The target is a TIGR01244 family phosphatase from Pseudomonadota: MSEKPDETQWKAVTDDFAVMGQLQPGDIDALAAAGFGAIICNRPDGEAPDEPQFDAIGEAARNAGLQARYIPVSNQVGLTPENVADMKAALAELPKPVLAYCRSGARSAKLYEAAQG

The starting binder was this nanobody (VHH): EVQLQASGGGFVQPGGSLRLSCAASGYTFSIFTMGWFRQAPGKEREFVSAIGWRSSGTTYYADSVKGRFTISRDNSKNTVYLQMNSLRAEDTATYYCAPARITGSGEPVGNPDYWGQGTQVTVSS

Predicted complex (target, then binder):
Amino acid sequence: MSEKPDETQWKAVTDDFAVMGQLQPGDIDALAAAGFGAIICNRPDGEAPDEPQFDAIGEAARNAGLQARYIPVSNQVGLTPENVADMKAALAELPKPVLAYCRSGARSAKLYEAAQG
Amino acid sequence: EVQLQASGGGFVQPGGSLRLSCAASGYTFSIFTMGWFRQAPGKEREFVSAIGWRSSGTTYYADSVKGRFTISRDNSKNTVYLQMNSLRAEDTATYYCAPARITGSGEPVGNPDYWGQGTQVTVSS
């Protein structure tokens, strides 16, 4: 099996939405170049102390001309009526395509699916 | 350094056809939504068409080109195409490709920080 480096680290969920694992502020310019209009952070601040908190990602997004939203989903509590409603509202408002992230992208994908229903 | 190379322009009579190509290189992440934009002399750049990442992805067209232009992409070649049929004099412009965003109201917009070089399309009798 030929294993070629995948230059695409985001994974498309729909034509308007992709997920990814943890972002760094330095990723944001490249995501803007890839055409994303908005970033959604689904990883609660403090979950991984050595990773950037939302403020750093949000600042990088604003500097690159992207919108950013913070809709945390903890692994312990999971999806709630509140974070599902927040996601629905964000998806209705934000420019597309939207990139959402958490540690691996899995919570982001689950929240997106719930927001569709 | 990211680059977008538009090609395939030329001179054509009204009613004729052209096919434009746009190849992307140097990108860290693949471009999700790609758009075609054009600029006629003395006018602002305007949206023409856009296409999402997936092969059956959503397509967008400006009203002025609906039914005449068809956008497509080949992700294996990092290339987006614009088939232009039934060309009119008012289609004369430099055509550019660029990443596109879809606003909350559903309107496609380009990101001017990422324009490549354009290709000239001239429609005249």
């Amino acid at each position: 099996m030929s294993e070629k480096p995948d230059e695409t680290q985001w994974k498309a969920v729909t034509d308007d939405f992709a997920v990814m694992g943890q972002l760094q502020p330095g990723d944001i310019d490249a995501l803007a170049a890839a055409g994303f209009g908005a970033i959604i952070c689904n990883r609660p601040d403090g979950e991984a102390p050595d990773e950037p908190q939302f403020d750093a990602i949000g600042e990088a997004a604003r500097n690159a001309g992207l919108q950013a939203r913070y809709i945390p989903v903890s692994n312990q509590v999971g999806l709630t009526p509140e974070n599902v409603a927040d996601m629905k509202a964000a998806l209705a408002e934000l420019p597309k395509p939207v990139l959402a992230y958490c540690r691996s992208g899995a919570r982001s994908a689950k929240l997106y699916e719930a927001a569709q229903g | 350094e990211v680059q977008l190379q538009a090609s395939g322009g030329g001179f054509v009579q009204p009613g004729g056809s052209l096919r434009l190509s746009c190849a992307a290189s140097g990108y860290t992440f693949s471009i999700f939504t790609m758009g075609w934009f054009r600029q006629a002399p003395g006018k602002e750049r305007e949206f023409v068409s856009a296409i999402g990442w997936r092969s059956s992805g959503t397509t967008y067209y400006a009203d002025s080109v609906k039914g005449r232009f068809t956008i497509s992409r080949d992700n294996s070649k990092n290339t987006v195409y614009l088939q232009m049929n039934s060309l009119r004099a008012e289609d004369t412009a430099t055509y550019y490709c660029a990443p596109a965003r879809i606003t909350g109201s559903g309107e496609p917009v380009g990101n001017p920080d990422y324009w490549g070089q354009g290709t000239q399309v001239t429609v005249s009798s």

The site took in the target's N-terminal stretch from Thr8 to Met20, the helix spanning Asp27 to Ala34, the Gly35-Phe36-Gly37 loop after it, and the residues around Gly65 and Pro97. All three of the binder's CDR loops reached it. Numbering is sequential along each chain and follows no antibody scheme. Every structure, and every verdict on whether binding rose, fell or held, was computed rather than measured.

The first step was Gly57→Val in CDR2, and the predicted change in binding was a large decrease. Gly57 had only grazed the target's Asp15, and the valine variant could not be placed on the target with confidence. Glycine allows backbone angles that a branched residue resists, so the loop may have needed that freedom. The mutation was dropped.

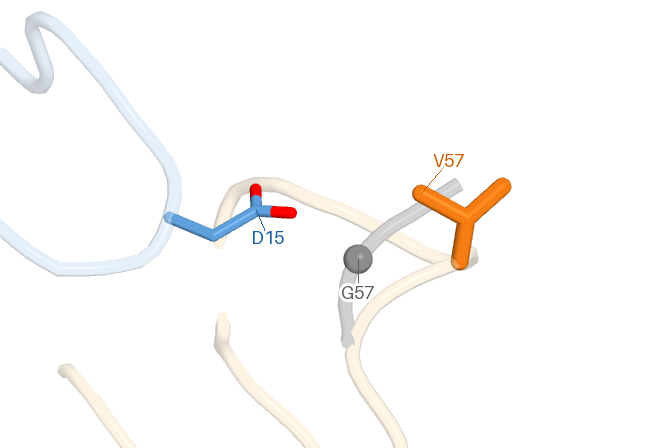
Gly57→Val laid onto the earlier pose near the target's Asp15, with the old side chain gray, the new one orange and target residues blue, as in all the close-ups. The close-ups each come from a single predicted structure, whose polar contacts are dashed; a bond that most other predictions lack is treated as absent in the text.

With Thr33→Asp in CDR1, the binder was predicted to hold the target more loosely. Thr33 had lightly touched the target's Ala34 and Pro97. The variant docked differently, with its aspartate near the target's Asp6, where two negative charges would probably repel. The threonine stayed.

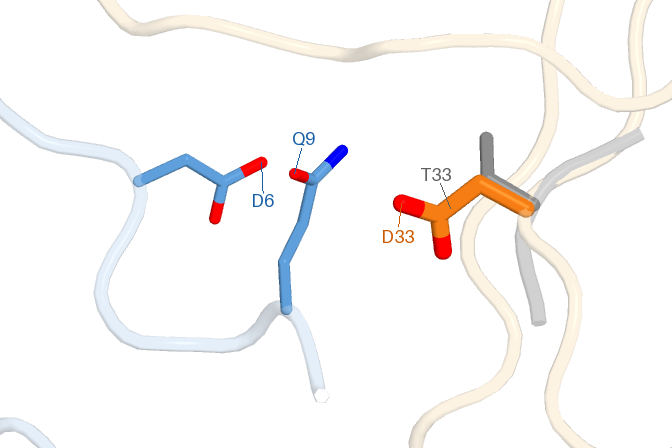
Thr33→Asp with the target's Asp6 and Gln9, the old binder laid onto the new pose.

Swapping in Ser56→Asn in CDR2 made for a much weaker predicted binder. Ser56 had just brushed the target's Asp15, and no reliable complex emerged with asparagine. So slight a contact does not explain the loss. The starting design remained the best so far.

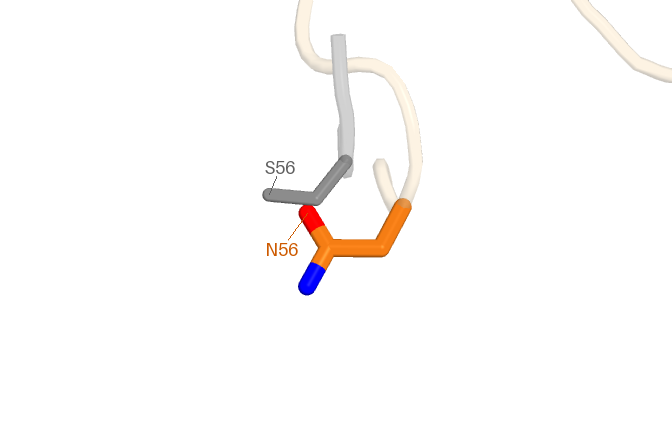
Ser56→Asn, with no target residue close enough to draw.

In silico, Phe32→Trp in CDR1 lowered affinity sharply and was discarded. Phe32 had sat among the target's Trp10, Ala12, Asp15, Asp16, Ala18, Phe36 and Pro97, with a backbone-to-backbone hydrogen bond to Ala34. The tryptophan variant found no convincing pose. A ring so well surrounded probably had little room to grow into an indole.

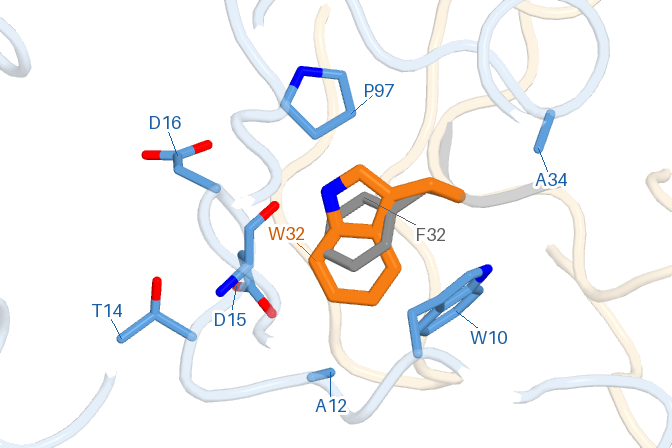
Phe32→Trp laid onto the earlier pose, among target residues including Trp10, Ala12, Asp15 and Pro97.

For Ile31→Leu, also in CDR1, the computed result was a steep drop in binding. Ile31 had rested against the target's Ala34, while the leucine variant's placement was uncertain. The two are equally large and similarly hydrophobic, which suggests that isoleucine's branching near the backbone mattered, for the fit or for the loop's shape. Isoleucine was retained.

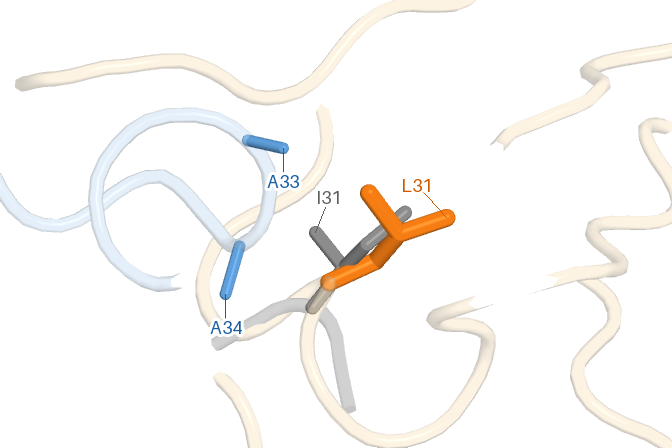
Ile31→Leu laid onto the earlier pose, beside the target's Ala33 and Ala34.

Once Thr58→Arg was made in CDR2, the binder was expected to bind far more loosely. Thr58 had hydrogen-bonded to the target's Asp15 through both its backbone and its side chain, and arginine gave no trustworthy pose. A positive charge looks attractive beside an aspartate, but a long side chain probably could not reproduce the hydroxyl's close-range bond. It was not kept.

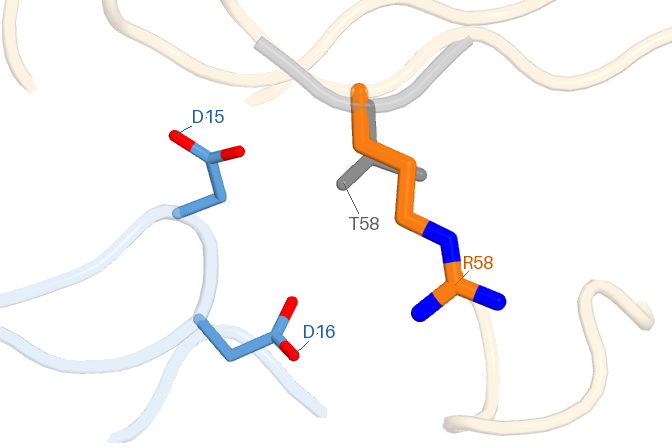
Thr58→Arg laid onto the earlier pose, with the target's Asp15 and Asp16.

Putting Phe29→Thr into CDR1 left a much poorer binder in the prediction. Phe29 had lain against the target's Gln9, Trp10, Met20, Ala30 and Leu31, a largely hydrophobic patch between the N-terminal stretch and the helix. The variant had no well-defined binding mode, presumably because a small polar residue could not cover that surface. Phe29 stayed.

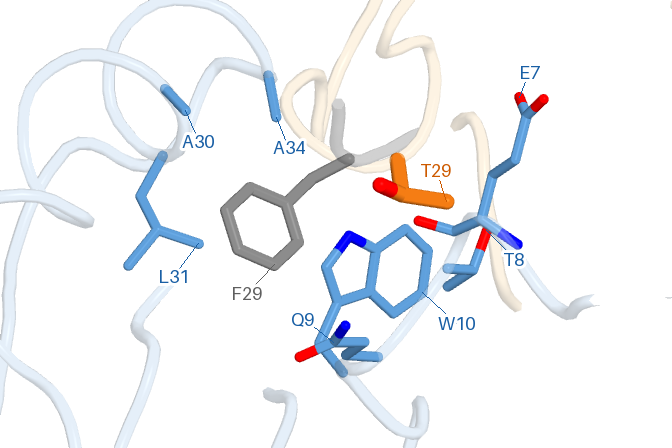
Phe29→Thr laid onto the earlier pose, with target residues including Gln9, Trp10, Ala30 and Leu31.

With Arg54→Met in CDR2, modelled affinity fell far below that of the best design so far. Arg54 had formed a salt bridge with the target's Asp15, hydrogen-bonded to the backbone of Val13, and leaned on Thr14 and Asp15. The methionine variant could not be docked reliably and was set aside. Methionine keeps much of the length but has no charge or side-chain donors, so the polar tip was the likely loss.

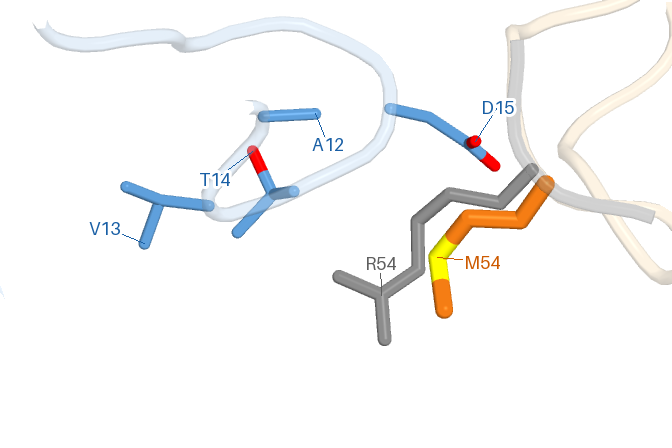
Arg54→Met with the target's Ala12, Val13, Thr14 and Asp15.

The predicted effect of Thr33→Val was a large decrease in binding. The light contacts with the target's Ala34 and Pro97 gave way to an unresolved pose. Valine has nearly threonine's shape, and aspartate had also done worse here, so an uncharged hydroxyl may have been useful, perhaps within the binder itself. The contacts alone do not settle it, and the mutation was dropped.

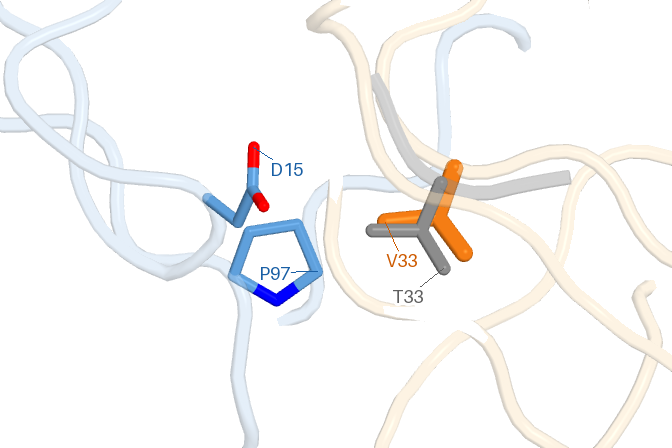
Thr33→Val with the target's Asp15 and Pro97.

Carrying Arg54→Trp, the binder was predicted to grip the target much more loosely. No dependable complex replaced the one in which arginine engaged the target's Val13, Thr14 and Asp15. As with methionine, a neutral, mostly hydrophobic side chain seemed a poor match for a backbone carbonyl and a carboxylate. The starting design still stood.

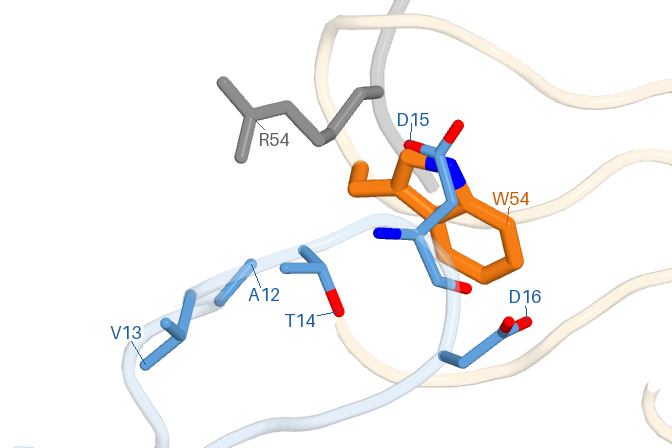
Arg54→Trp laid onto the earlier pose, along the target's Ala12 to Asp16.

Swapping in Ala100→Thr in CDR3 gave a stronger predicted binder. Both residues only skimmed the target's Gly35 and Pro97, and elsewhere the binder's Arg54 stopped packing against Asp15. These contacts do not account for the gain, though the branched side chain may have steadied CDR3. This became the best design so far, and Thr100 was carried forward.

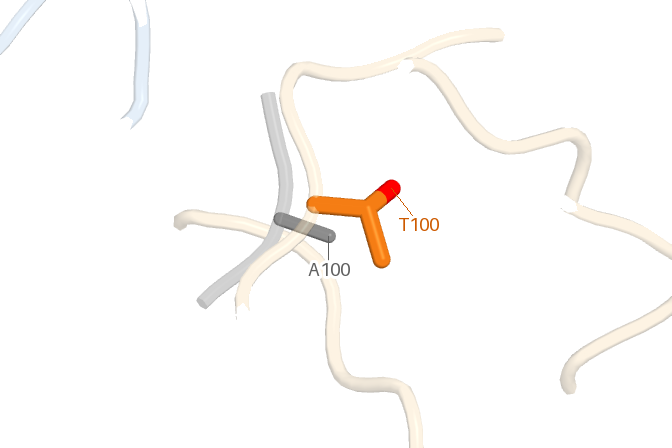
Ala100→Thr, with no target residue near enough to be shown.

In silico, Phe32→Leu brought a severe decline in affinity and was rejected. Phenylalanine had occupied the pocket lined by the target's Trp10, Phe36 and Pro97, and with leucine the complex could not be modelled convincingly. Since larger tryptophan had also fared badly, the pocket appeared to select for the size and flat shape of a phenyl ring, beyond simple hydrophobicity.

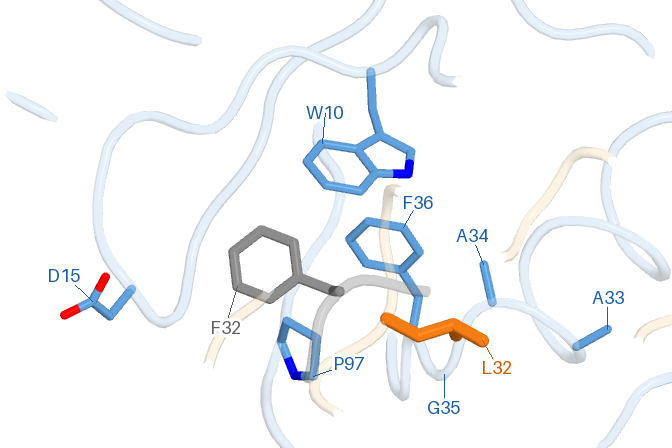
Phe32→Leu laid onto the earlier pose, with target residues including Trp10, Phe36 and Pro97.

For Ser30→Ile in CDR1, the computed change in binding was a decrease. Ser30 had nestled against the target's Trp10 and bonded to it through its own backbone. Isoleucine lost that hydrogen bond and made only glancing contact with the target's Lys4, Thr8, Trp10 and Ala34, while the binder's Thr28 stopped packing on the target's Ala30. The added bulk probably nudged the loop off the surface, and serine was retained.

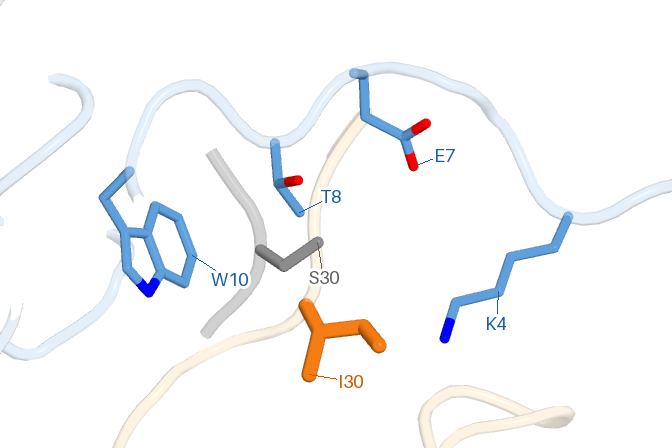
Ser30→Ile with the target's Lys4, Glu7, Thr8 and Trp10.

Once Phe32→Trp was introduced into the Thr100 design, predicted binding became far looser. As in the starting background, a well-enclosed phenylalanine with its backbone bond to the target's Ala34 was exchanged for a variant with no credible pose. Thr100 apparently did nothing to accommodate the larger ring, so Phe32 stayed.

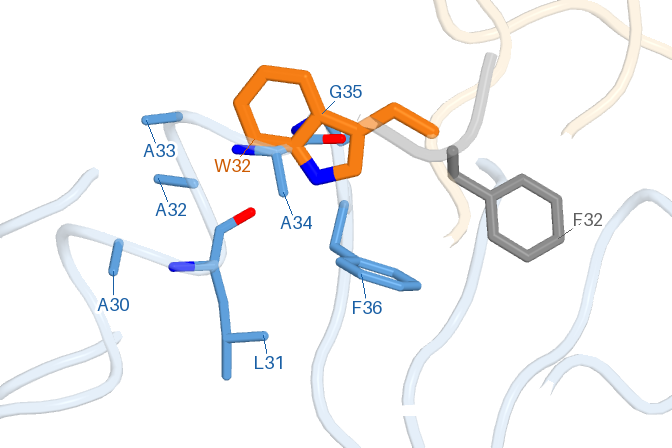
Phe32→Trp laid onto the earlier pose, beside the target's Ala30 to Phe36.

Putting Gly104→Ser into CDR3 left the binder stronger in the prediction. Glycine had made no consistent contact, whereas serine settled against the target's Glu93. The binder's Arg54 also gained a backbone hydrogen bond to Asp15, and its Pro99 came to rest on the target's Ala33. A small polar side chain suits a neighbouring glutamate, and replacing glycine may have firmed up the loop. Ser104 joined Thr100 in the best design so far.

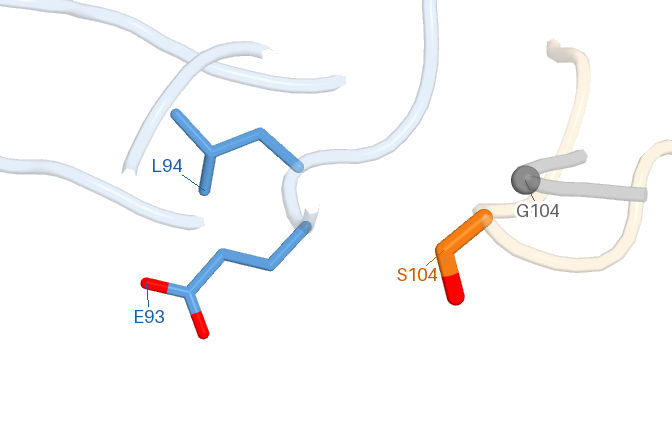
Gly104→Ser with the target's Glu93 and Leu94.

With Ile102→Gln in CDR3, computed affinity dropped a long way. Ile102 had made a backbone-to-backbone hydrogen bond with the target's Lys96, and the variant lacked a reliable pose. Glutamine has the same backbone groups, so the effect was probably indirect, with branched, hydrophobic isoleucine helping to hold that stretch in position. The mutation was discarded.

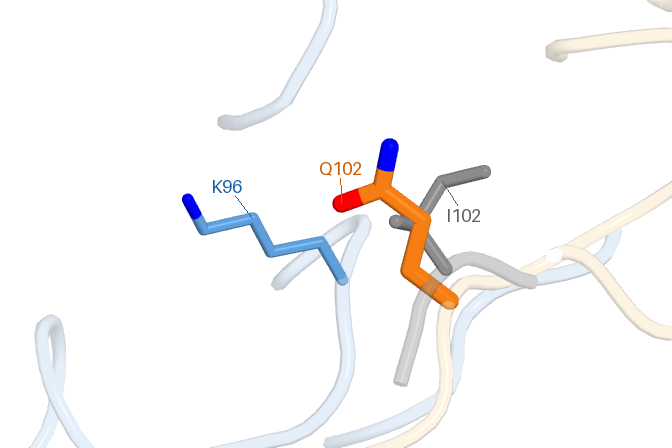
Ile102→Gln with the target's Lys96.

The prediction for Arg101→Met, in CDR3, was a large decrease in binding. Arg101 had lain along the target's Phe36 and Gly37 and hydrogen-bonded to the backbones of Phe36 and Gly65. With methionine the docking was uncertain, plausibly because it could donate nothing to those carbonyls. Arginine stayed.

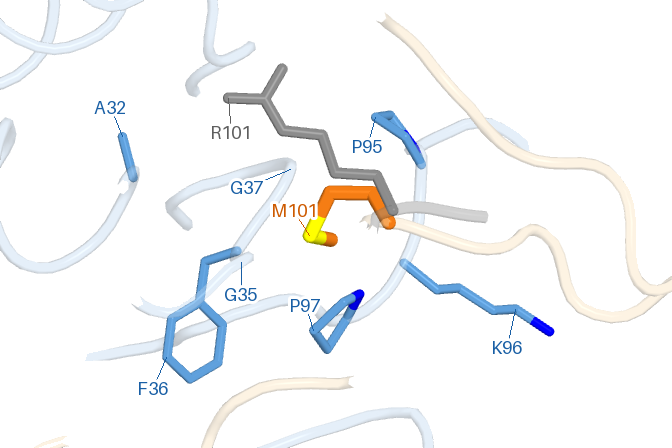
Arg101→Met laid onto the earlier pose, with target residues including Gly35, Phe36, Gly37 and Lys96.

With Asn111→Val in CDR3, the binder was predicted to hold the target more tightly. Asparagine had hardly reached the target's Ala32, while valine sat against Gly35. The binder's Phe32 added a contact with the target's Phe17, although Pro99 lost its packing on Ala33. A compact nonpolar group probably suited the exposed backbone at glycine and cost less to take out of water. Val111 was kept.

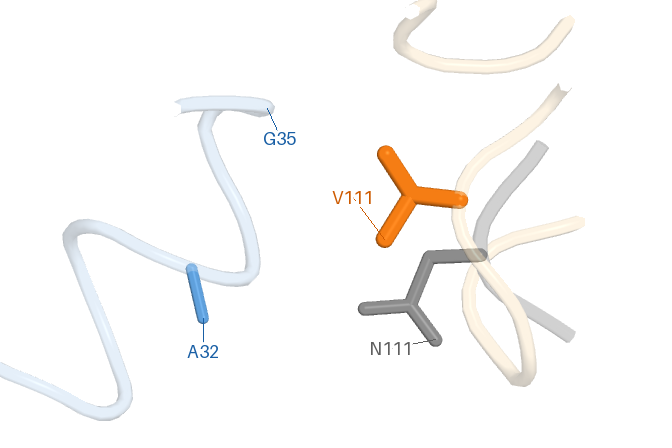
Asn111→Val with the target's Ala32 and Gly35.

The best design overall carried Ala100→Thr, Gly104→Ser and Asn111→Val, all in CDR3. It had a confidently modelled interface and was predicted to bind far better than the start.

Its sequence was: EVQLQASGGGFVQPGGSLRLSCAASGYTFSIFTMGWFRQAPGKEREFVSAIGWRSSGTTYYADSVKGRFTISRDNSKNTVYLQMNSLRAEDTATYYCAPTRITSSGEPVGVPDYWGQGTQVTVSS

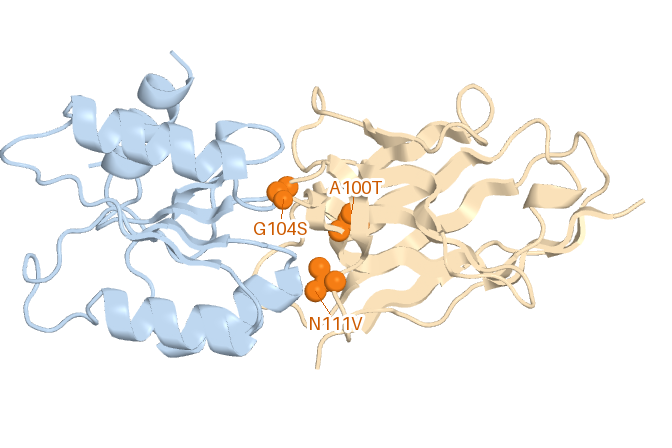
The final complex, with the target pale blue, the binder pale orange and the side chains that differ from the start as orange spheres.

For this target, the predictions favor a hydrophobic core supplied by CDR1. That means Phe29 on the target's Trp10, Met20 and Leu31, Phe32 in the pocket by Trp10, Phe36 and Pro97, and Ile31 against Ala34. Small Ser30 lets the backbone bond to the target's Gln9 and Trp10, and threonine was preferred at binder position 33.

Around that core they favor hydrogen bonding. The binder's Arg54 serves the target's Val13 backbone and Asp15, Thr58 bonds to Asp15, Arg101 reaches the Phe36 backbone, and Ile102 pairs its backbone with Lys96. Arg54's salt bridge was absent from the final model, so its donors may matter more than its charge. The room for improvement lay in modest side chains at lightly engaged CDR3 positions: Thr100, Ser104 and Val111. Of these, only Val111 was among the final model's main contacts, so the other two may act through loop shape.

The predictions argue against resizing either phenylalanine as tried here, making either arginine hydrophobic, or putting a polar residue at 102 or an acid at 33. They also disfavor extra bulk at binder positions 30 and 56 to 58, even where the original residue scarcely met the target.